Mutating an antibody Fv against an AMP-binding enzyme C-terminal domain-containing protein

The target is an AMP-binding enzyme C-terminal domain-containing protein from Bilateria, possibly just one domain of it. The site is mainly a helix and the loop after it, with acidic side chains beside hydrophobic ones.

Target sequence: MFPDRKKDLVKLQFGEYVSLGKVESELKACPLVDNICVYADPTKDNCVAIVSPVQQNLEELASSLGKTDLRLEKLCLDDDISKAVLKMLINVGKKARLEKFEFPSRVHLTSERWTPESDLVTAAFKLKRKIIQNRYQEDINRMYS

Starting Fv: VH: QVQLVQSGAEVKKPGSSVKVSCKASGGTSSNLNISWVRQAPGQGLEWMGWINTMFGTTNYAQKFQGRVIITADESSNTAYMELNSLKSEDTAVYYCAKHEVMKDKDDPDRFVLVSNIWGQGTMVTVSS VL: DIVLTQTPLSLPVSLGDQASISCRSSQSLLNSNGNNHLHWYLQKPGQSPKLLIYKVSNRASGVPDRFSGSGSGTDFTLKISRVEAEDLGVYFCSQTGKNARTTFGAGTKLELK

All structures and binding effects here are model predictions, and experiments might show otherwise. Binder residues carry H: or L: for the heavy or light chain, and target residues have no prefix. Numbering is sequential along each chain.

At the start, CDR-H1 hydrogen bonds to Glu60, and CDR-H2 covers a patch including Pro31, Leu61 and Met88. CDR-H3 spans the helix and loop, while the light chain gathers around Thr68 and Asp69. Each design is made from and compared with the reference, the best design so far, initially the starting Fv.

Design 1. H:Phe111His with H:Leu113Ile — predicted call: far worse. In the reference, these CDR-H3 residues bridge helix and loop. H:Phe111 rests against Glu59, Thr68 and Leu75 and shares a main-chain hydrogen bond with Asp69, while H:Leu113 lies against Glu60 and Ser63. The variant cannot be placed reliably, so poorer packing by the smaller, more polar histidine is only a guess.

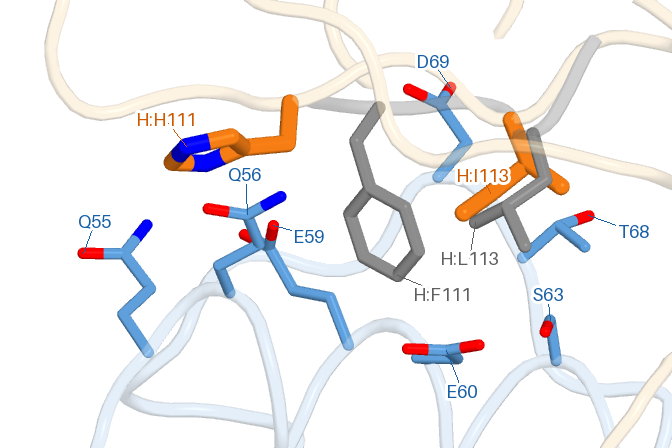
H:Phe111His and H:Leu113Ile near Glu59, Glu60 and Thr68, with old side chains in gray, new ones in orange and target residues in blue. Only one of the repeated predictions is pictured each time, with dashes for its possible hydrogen bonds; the discussion ignores those that don't recur across predictions.

Design 2. For H:Phe111Asn with L:Asn33Tyr, the predicted outcome is a large loss of binding. H:Asn111 touches Leu70 but makes none of the ring's contacts. In CDR-L1, the tyrosine still meets Asp69 but gives up the hydrogen bond to the Thr68 backbone, and L:Asn31 loses its bond to Asp69. Either mutation could be loosening the hold on the loop.

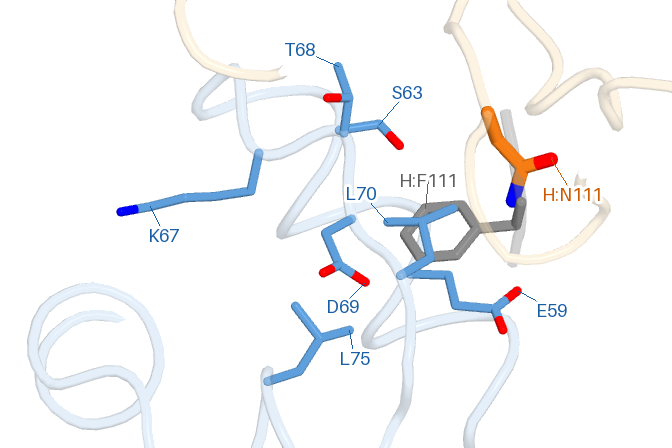
H:Phe111Asn with Glu59, Thr68, Leu70 and Leu75.

Design 3. With L:Asn33Gln and L:Asn99Phe in place, the target is predicted to be engaged better than by the reference. The longer glutamine trades the Thr68 backbone bond for contact with Leu70, staying against Asp69. In CDR-L3, where asparagine only grazes Ser64, L:Phe99 forms a main-chain hydrogen bond with it and leans on Leu65. H:Asn52 also gains a bond to Glu60. Wider coverage of the site may explain the gain, and this design becomes the reference.

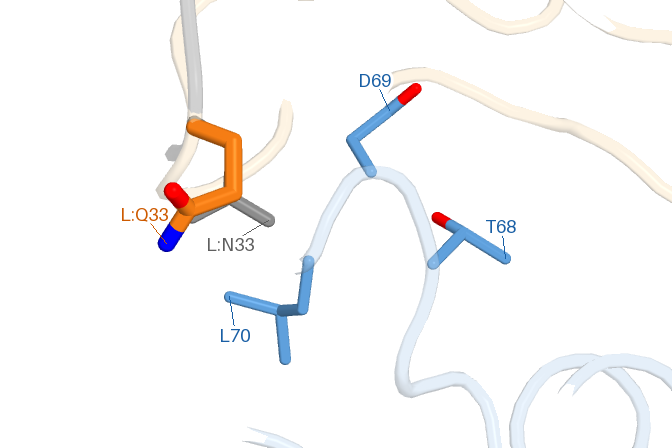
L:Asn33Gln beside Thr68, Asp69 and Leu70.

Design 4. After H:Phe55Tyr, H:Phe111Leu and L:Phe99Ser, predicted binding deteriorates sharply. In the reference, all three rings meet nonpolar side chains: H:Phe55 of CDR-H2 at Leu61 and Met88, H:Phe111 at Leu70 and Leu75, and L:Phe99 at Leu65. Adding a hydroxyl or removing a ring could spoil that packing, but there is no dependable model of the complex to check.

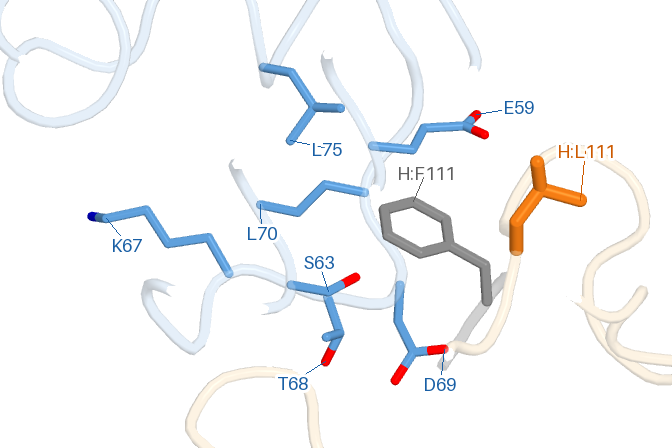
H:Phe111Leu, laid onto the earlier design's pose, near Thr68, Leu70 and Leu75.

Design 5. H:Arg110Asn, L:Lys55His and L:Lys98Arg — predicted call: worse. L:Arg98 in CDR-L3 adds a hydrogen bond to the Leu65 backbone. However, the shorter, mostly neutral histidine loses the CDR-L2 salt bridge to Asp69, and H:Asn110 in CDR-H3 only skims that aspartate, which the arginine lies against. The main-chain pairing of H:Phe111 with Asp69 goes too. The losses around Asp69 probably outweigh the new bond.

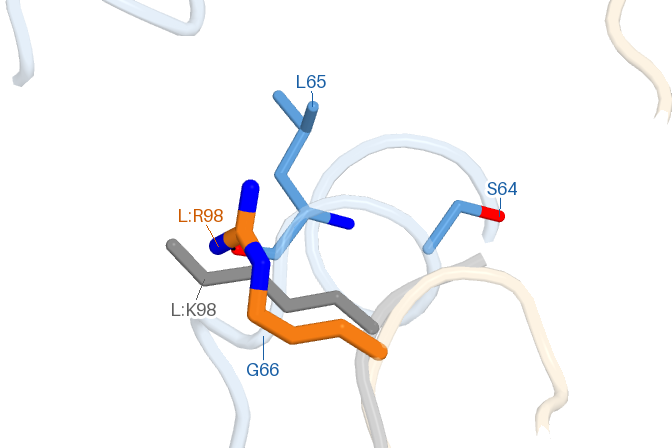
L:Lys98Arg beside Ser64, Leu65 and Gly66.

Design 6. The expected outcome of H:Asn33Tyr, H:Phe111Ile and H:Leu113Ile is a large loss of binding. A bulky ring replaces the small CDR-H1 amide that bonds to Glu60, and two CDR-H3 packing residues become beta-branched. Shape mismatch is plausible, but the placement is too uncertain to reveal new contacts.

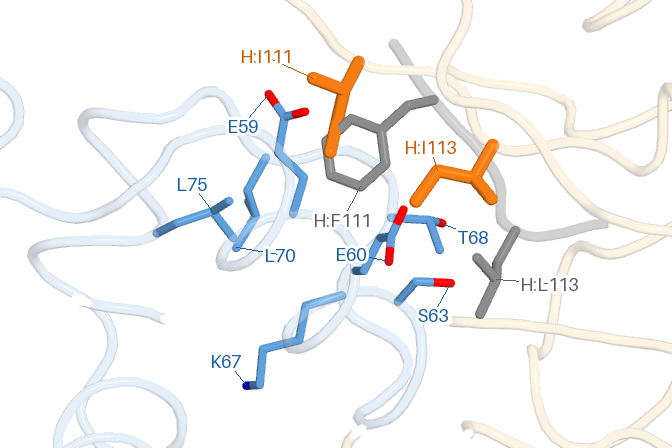
H:Phe111Ile and H:Leu113Ile with Glu59, Glu60, Ser63 and Leu75.

Design 7. With H:Arg110His and H:Phe111Leu, modelled engagement is far worse than the reference's. Position H:110 shifts its contact from Asp69 to Thr68. The leucine keeps Glu59 and Leu70 but loses Thr68, Leu75 and the bonds to Asp69, and the salt bridge from H:Lys103 to Glu59 disappears. This suggests that hydrophobicity alone does not replace the broad ring, though the histidine may share the blame.

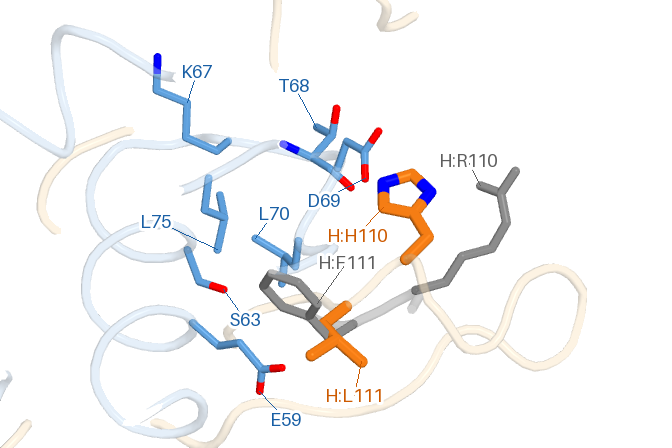
H:Phe111Leu and H:Arg110His near Glu59, Thr68, Asp69 and Leu70.

Design 8. After H:Asn33Glu, H:Asp109Glu and L:Phe99Gln, computed binding weakens. H:Glu109 in CDR-H3 adds a salt bridge to its Arg71 contact but sits near the like-charged Glu73. H:Glu33 loses the hydrogen bond to Glu60, plausibly through repulsion between carboxylates, and H:Asn52 loses its own. L:Gln99 retains neither the Ser64 bond nor the Leu65 packing.

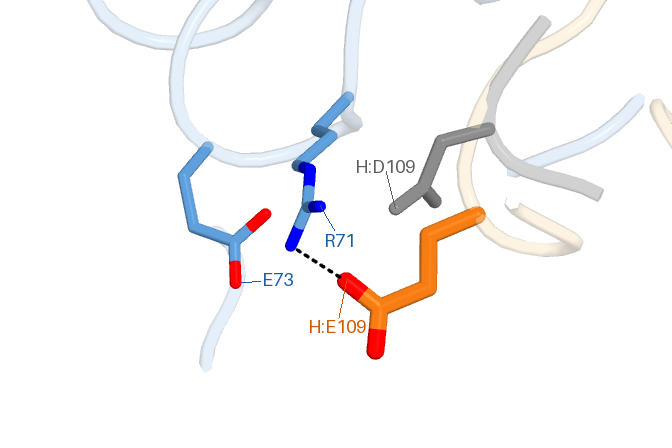
H:Asp109Glu with Arg71 and Glu73.

Design 9. H:Arg110Gln with L:Phe99Leu — predicted call: worse. The glutamine still lies against Asp69, now without a complementary charge. The leucine here only brushes Ser64 and Gly66, lacking the main-chain bond and the Leu65 contact. H:Asn31 and H:Asn33 also stop bonding to Glu60, while H:Asn33 and H:Asn52 pick up Ser64. The cost may lie in this wider rearrangement as much as in either side chain.

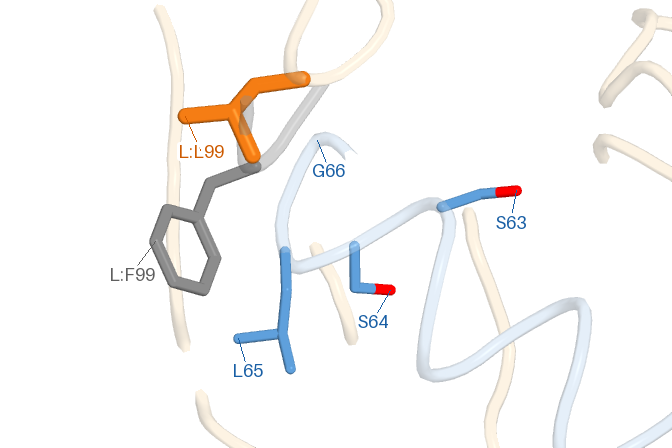
L:Phe99Leu beside Ser63, Ser64, Leu65 and Gly66.

Design 10. For H:Phe111Arg with L:Lys98Asn, the computed outcome is a large loss of binding. The arginine keeps only Glu59 of the ring's partners, and L:Asn98 no longer rests on Leu65. The H:Lys103 salt bridge to Glu59 and the L:Asn31 bond to Asp69 also vanish. A charged group probably suits the surface at Leu70 and Leu75 poorly.

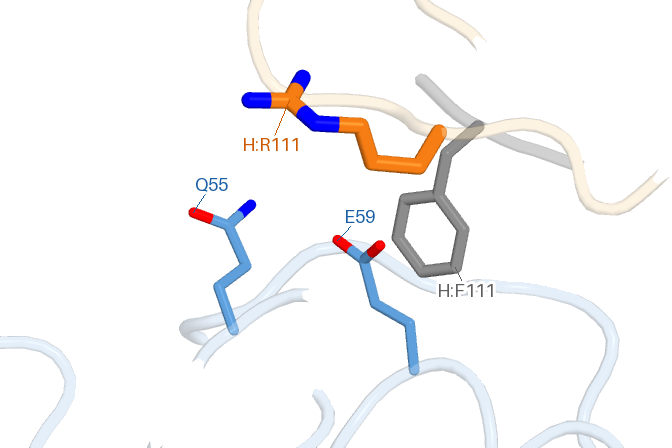
H:Phe111Arg near Gln55 and Glu59, with the old binder laid onto the new pose.

Design 11. With H:Phe111Val and H:Leu113Arg in place, the target is predicted to be engaged less well than by the reference. The small valine makes no lasting contact. H:Arg113 exchanges packing at Ser63 for a salt bridge to Glu60, and H:Asp107 gains one to Arg71. These charge pairs may be why the drop is milder than in the other designs lacking H:Phe111.

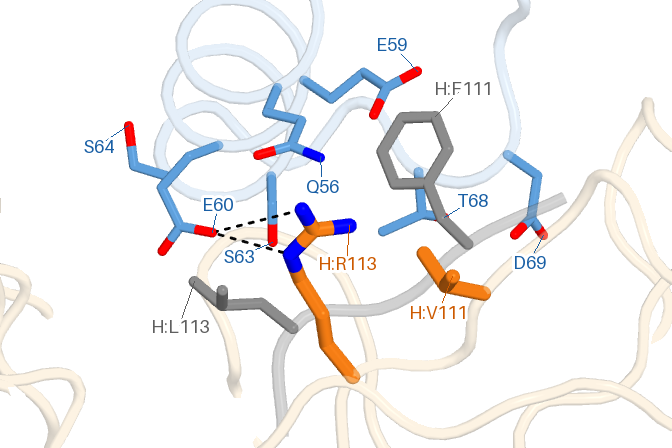
H:Phe111Val and H:Leu113Arg with Glu59, Glu60, Ser63 and Asp69.

Design 12. After H:Asn52Glu and H:Phe111Ile, expected binding falls steeply. CDR-H2 now offers an acid in place of a hydrogen bond donor to Glu60, and CDR-H3 again lacks its ring. Both are plausible liabilities, but no trustworthy bound structure emerges to explain the result.

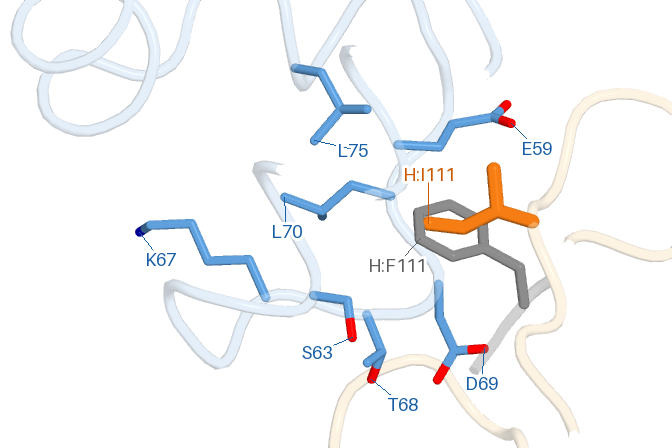
H:Phe111Ile among Glu59, Thr68, Leu70 and Leu75.

Design 13. H:Lys103Tyr with L:His37Asn — predicted call: better. In CDR-H3, tyrosine replaces the salt bridge to Glu59 with a hydrogen bond plus packing. The smaller L:Asn37 in CDR-L1 keeps the bond to Thr68 but drops the one to Asp69. H:Val101 gains contact with Gln56, and H:Leu113 with Glu60. A closer fit along the helix may be the benefit, though neither mutation is tested alone. Both go into the new reference.

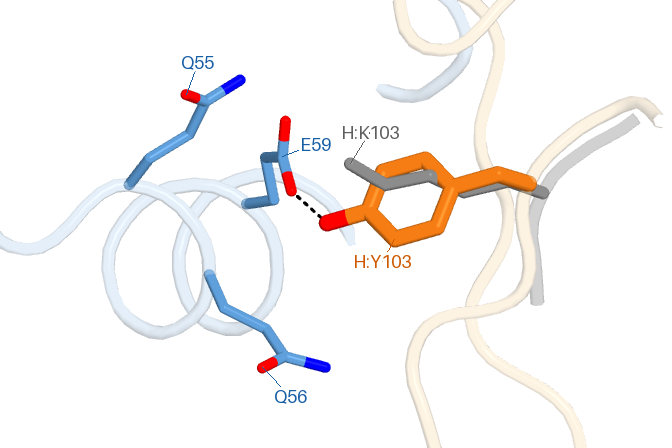
H:Lys103Tyr beside Gln55, Gln56 and Glu59.

Design 14. The predicted outcome of H:Asp109Ser, L:Asn35Gly and L:Phe99Leu is improved binding. The serine stays against Arg71 and adds a hydrogen bond to it. Glycine in CDR-L1 gives up a bond and packing at Asp69, while H:Arg110 gains a salt bridge there, perhaps helped by the freed space or the loss of its acidic neighbour. L:Leu99 loses Leu65 but, unlike in design 9, keeps the Ser64 main-chain bond, so its effect seems to depend on context. All three mutations are kept.

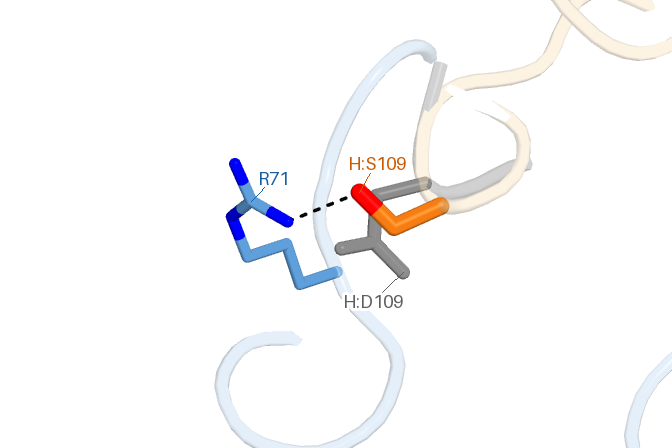
H:Asp109Ser with Arg71.

Design 14 is the best overall, with a confidently modelled interface and predicted binding far better than at the start. It carries H:Lys103Tyr, H:Asp109Ser, L:Asn33Gln, L:Asn35Gly, L:His37Asn and L:Asn99Leu.

Final Fv: VH: QVQLVQSGAEVKKPGSSVKVSCKASGGTSSNLNISWVRQAPGQGLEWMGWINTMFGTTNYAQKFQGRVIITADESSNTAYMELNSLKSEDTAVYYCAKHEVMYDKDDPSRFVLVSNIWGQGTMVTVSS VL: DIVLTQTPLSLPVSLGDQASISCRSSQSLLNSQGGNNLHWYLQKPGQSPKLLIYKVSNRASGVPDRFSGSGSGTDFTLKISRVEAEDLGVYFCSQTGKLARTTFGAGTKLELK

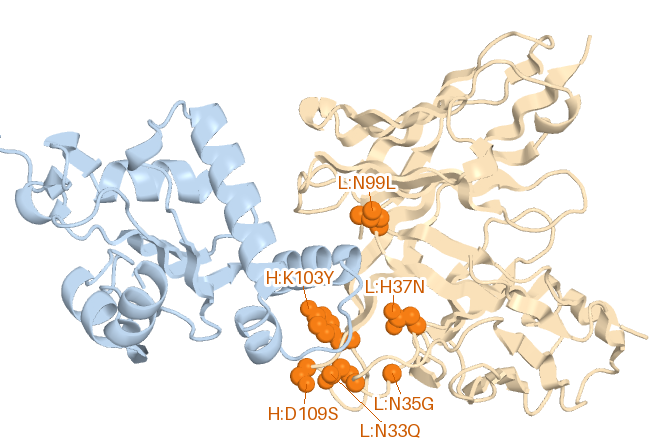
The whole final complex, with the target in pale blue, the binder in pale orange and side chains that differ from the start as orange spheres.

The predictions favor phenylalanine at H:111, spanning Glu59, Thr68, Leu70 and Leu75 while its backbone pairs with Asp69. Every design replacing it scores lower, although each also carries other mutations. Along the helix, they favor neutral donors at H:33 and H:52 for Glu60 and tyrosine at H:103 for Glu59, with hydrophobic H:Met54 and H:Phe55 retained over the adjoining patch. At L:99, phenylalanine or, in some contexts, leucine supports a main-chain bond to Ser64.

On the loop, the favored arrangement puts positive L:Lys55 and H:Arg110 at Asp69, glutamine at L:33 against Leu70, and small polar groups at L:37 and H:109 for Thr68 and Arg71. The predictions argue against aliphatic or polar replacements at H:111, acids facing Glu60, and removing the positive charges around Asp69, even when a new bond appears elsewhere.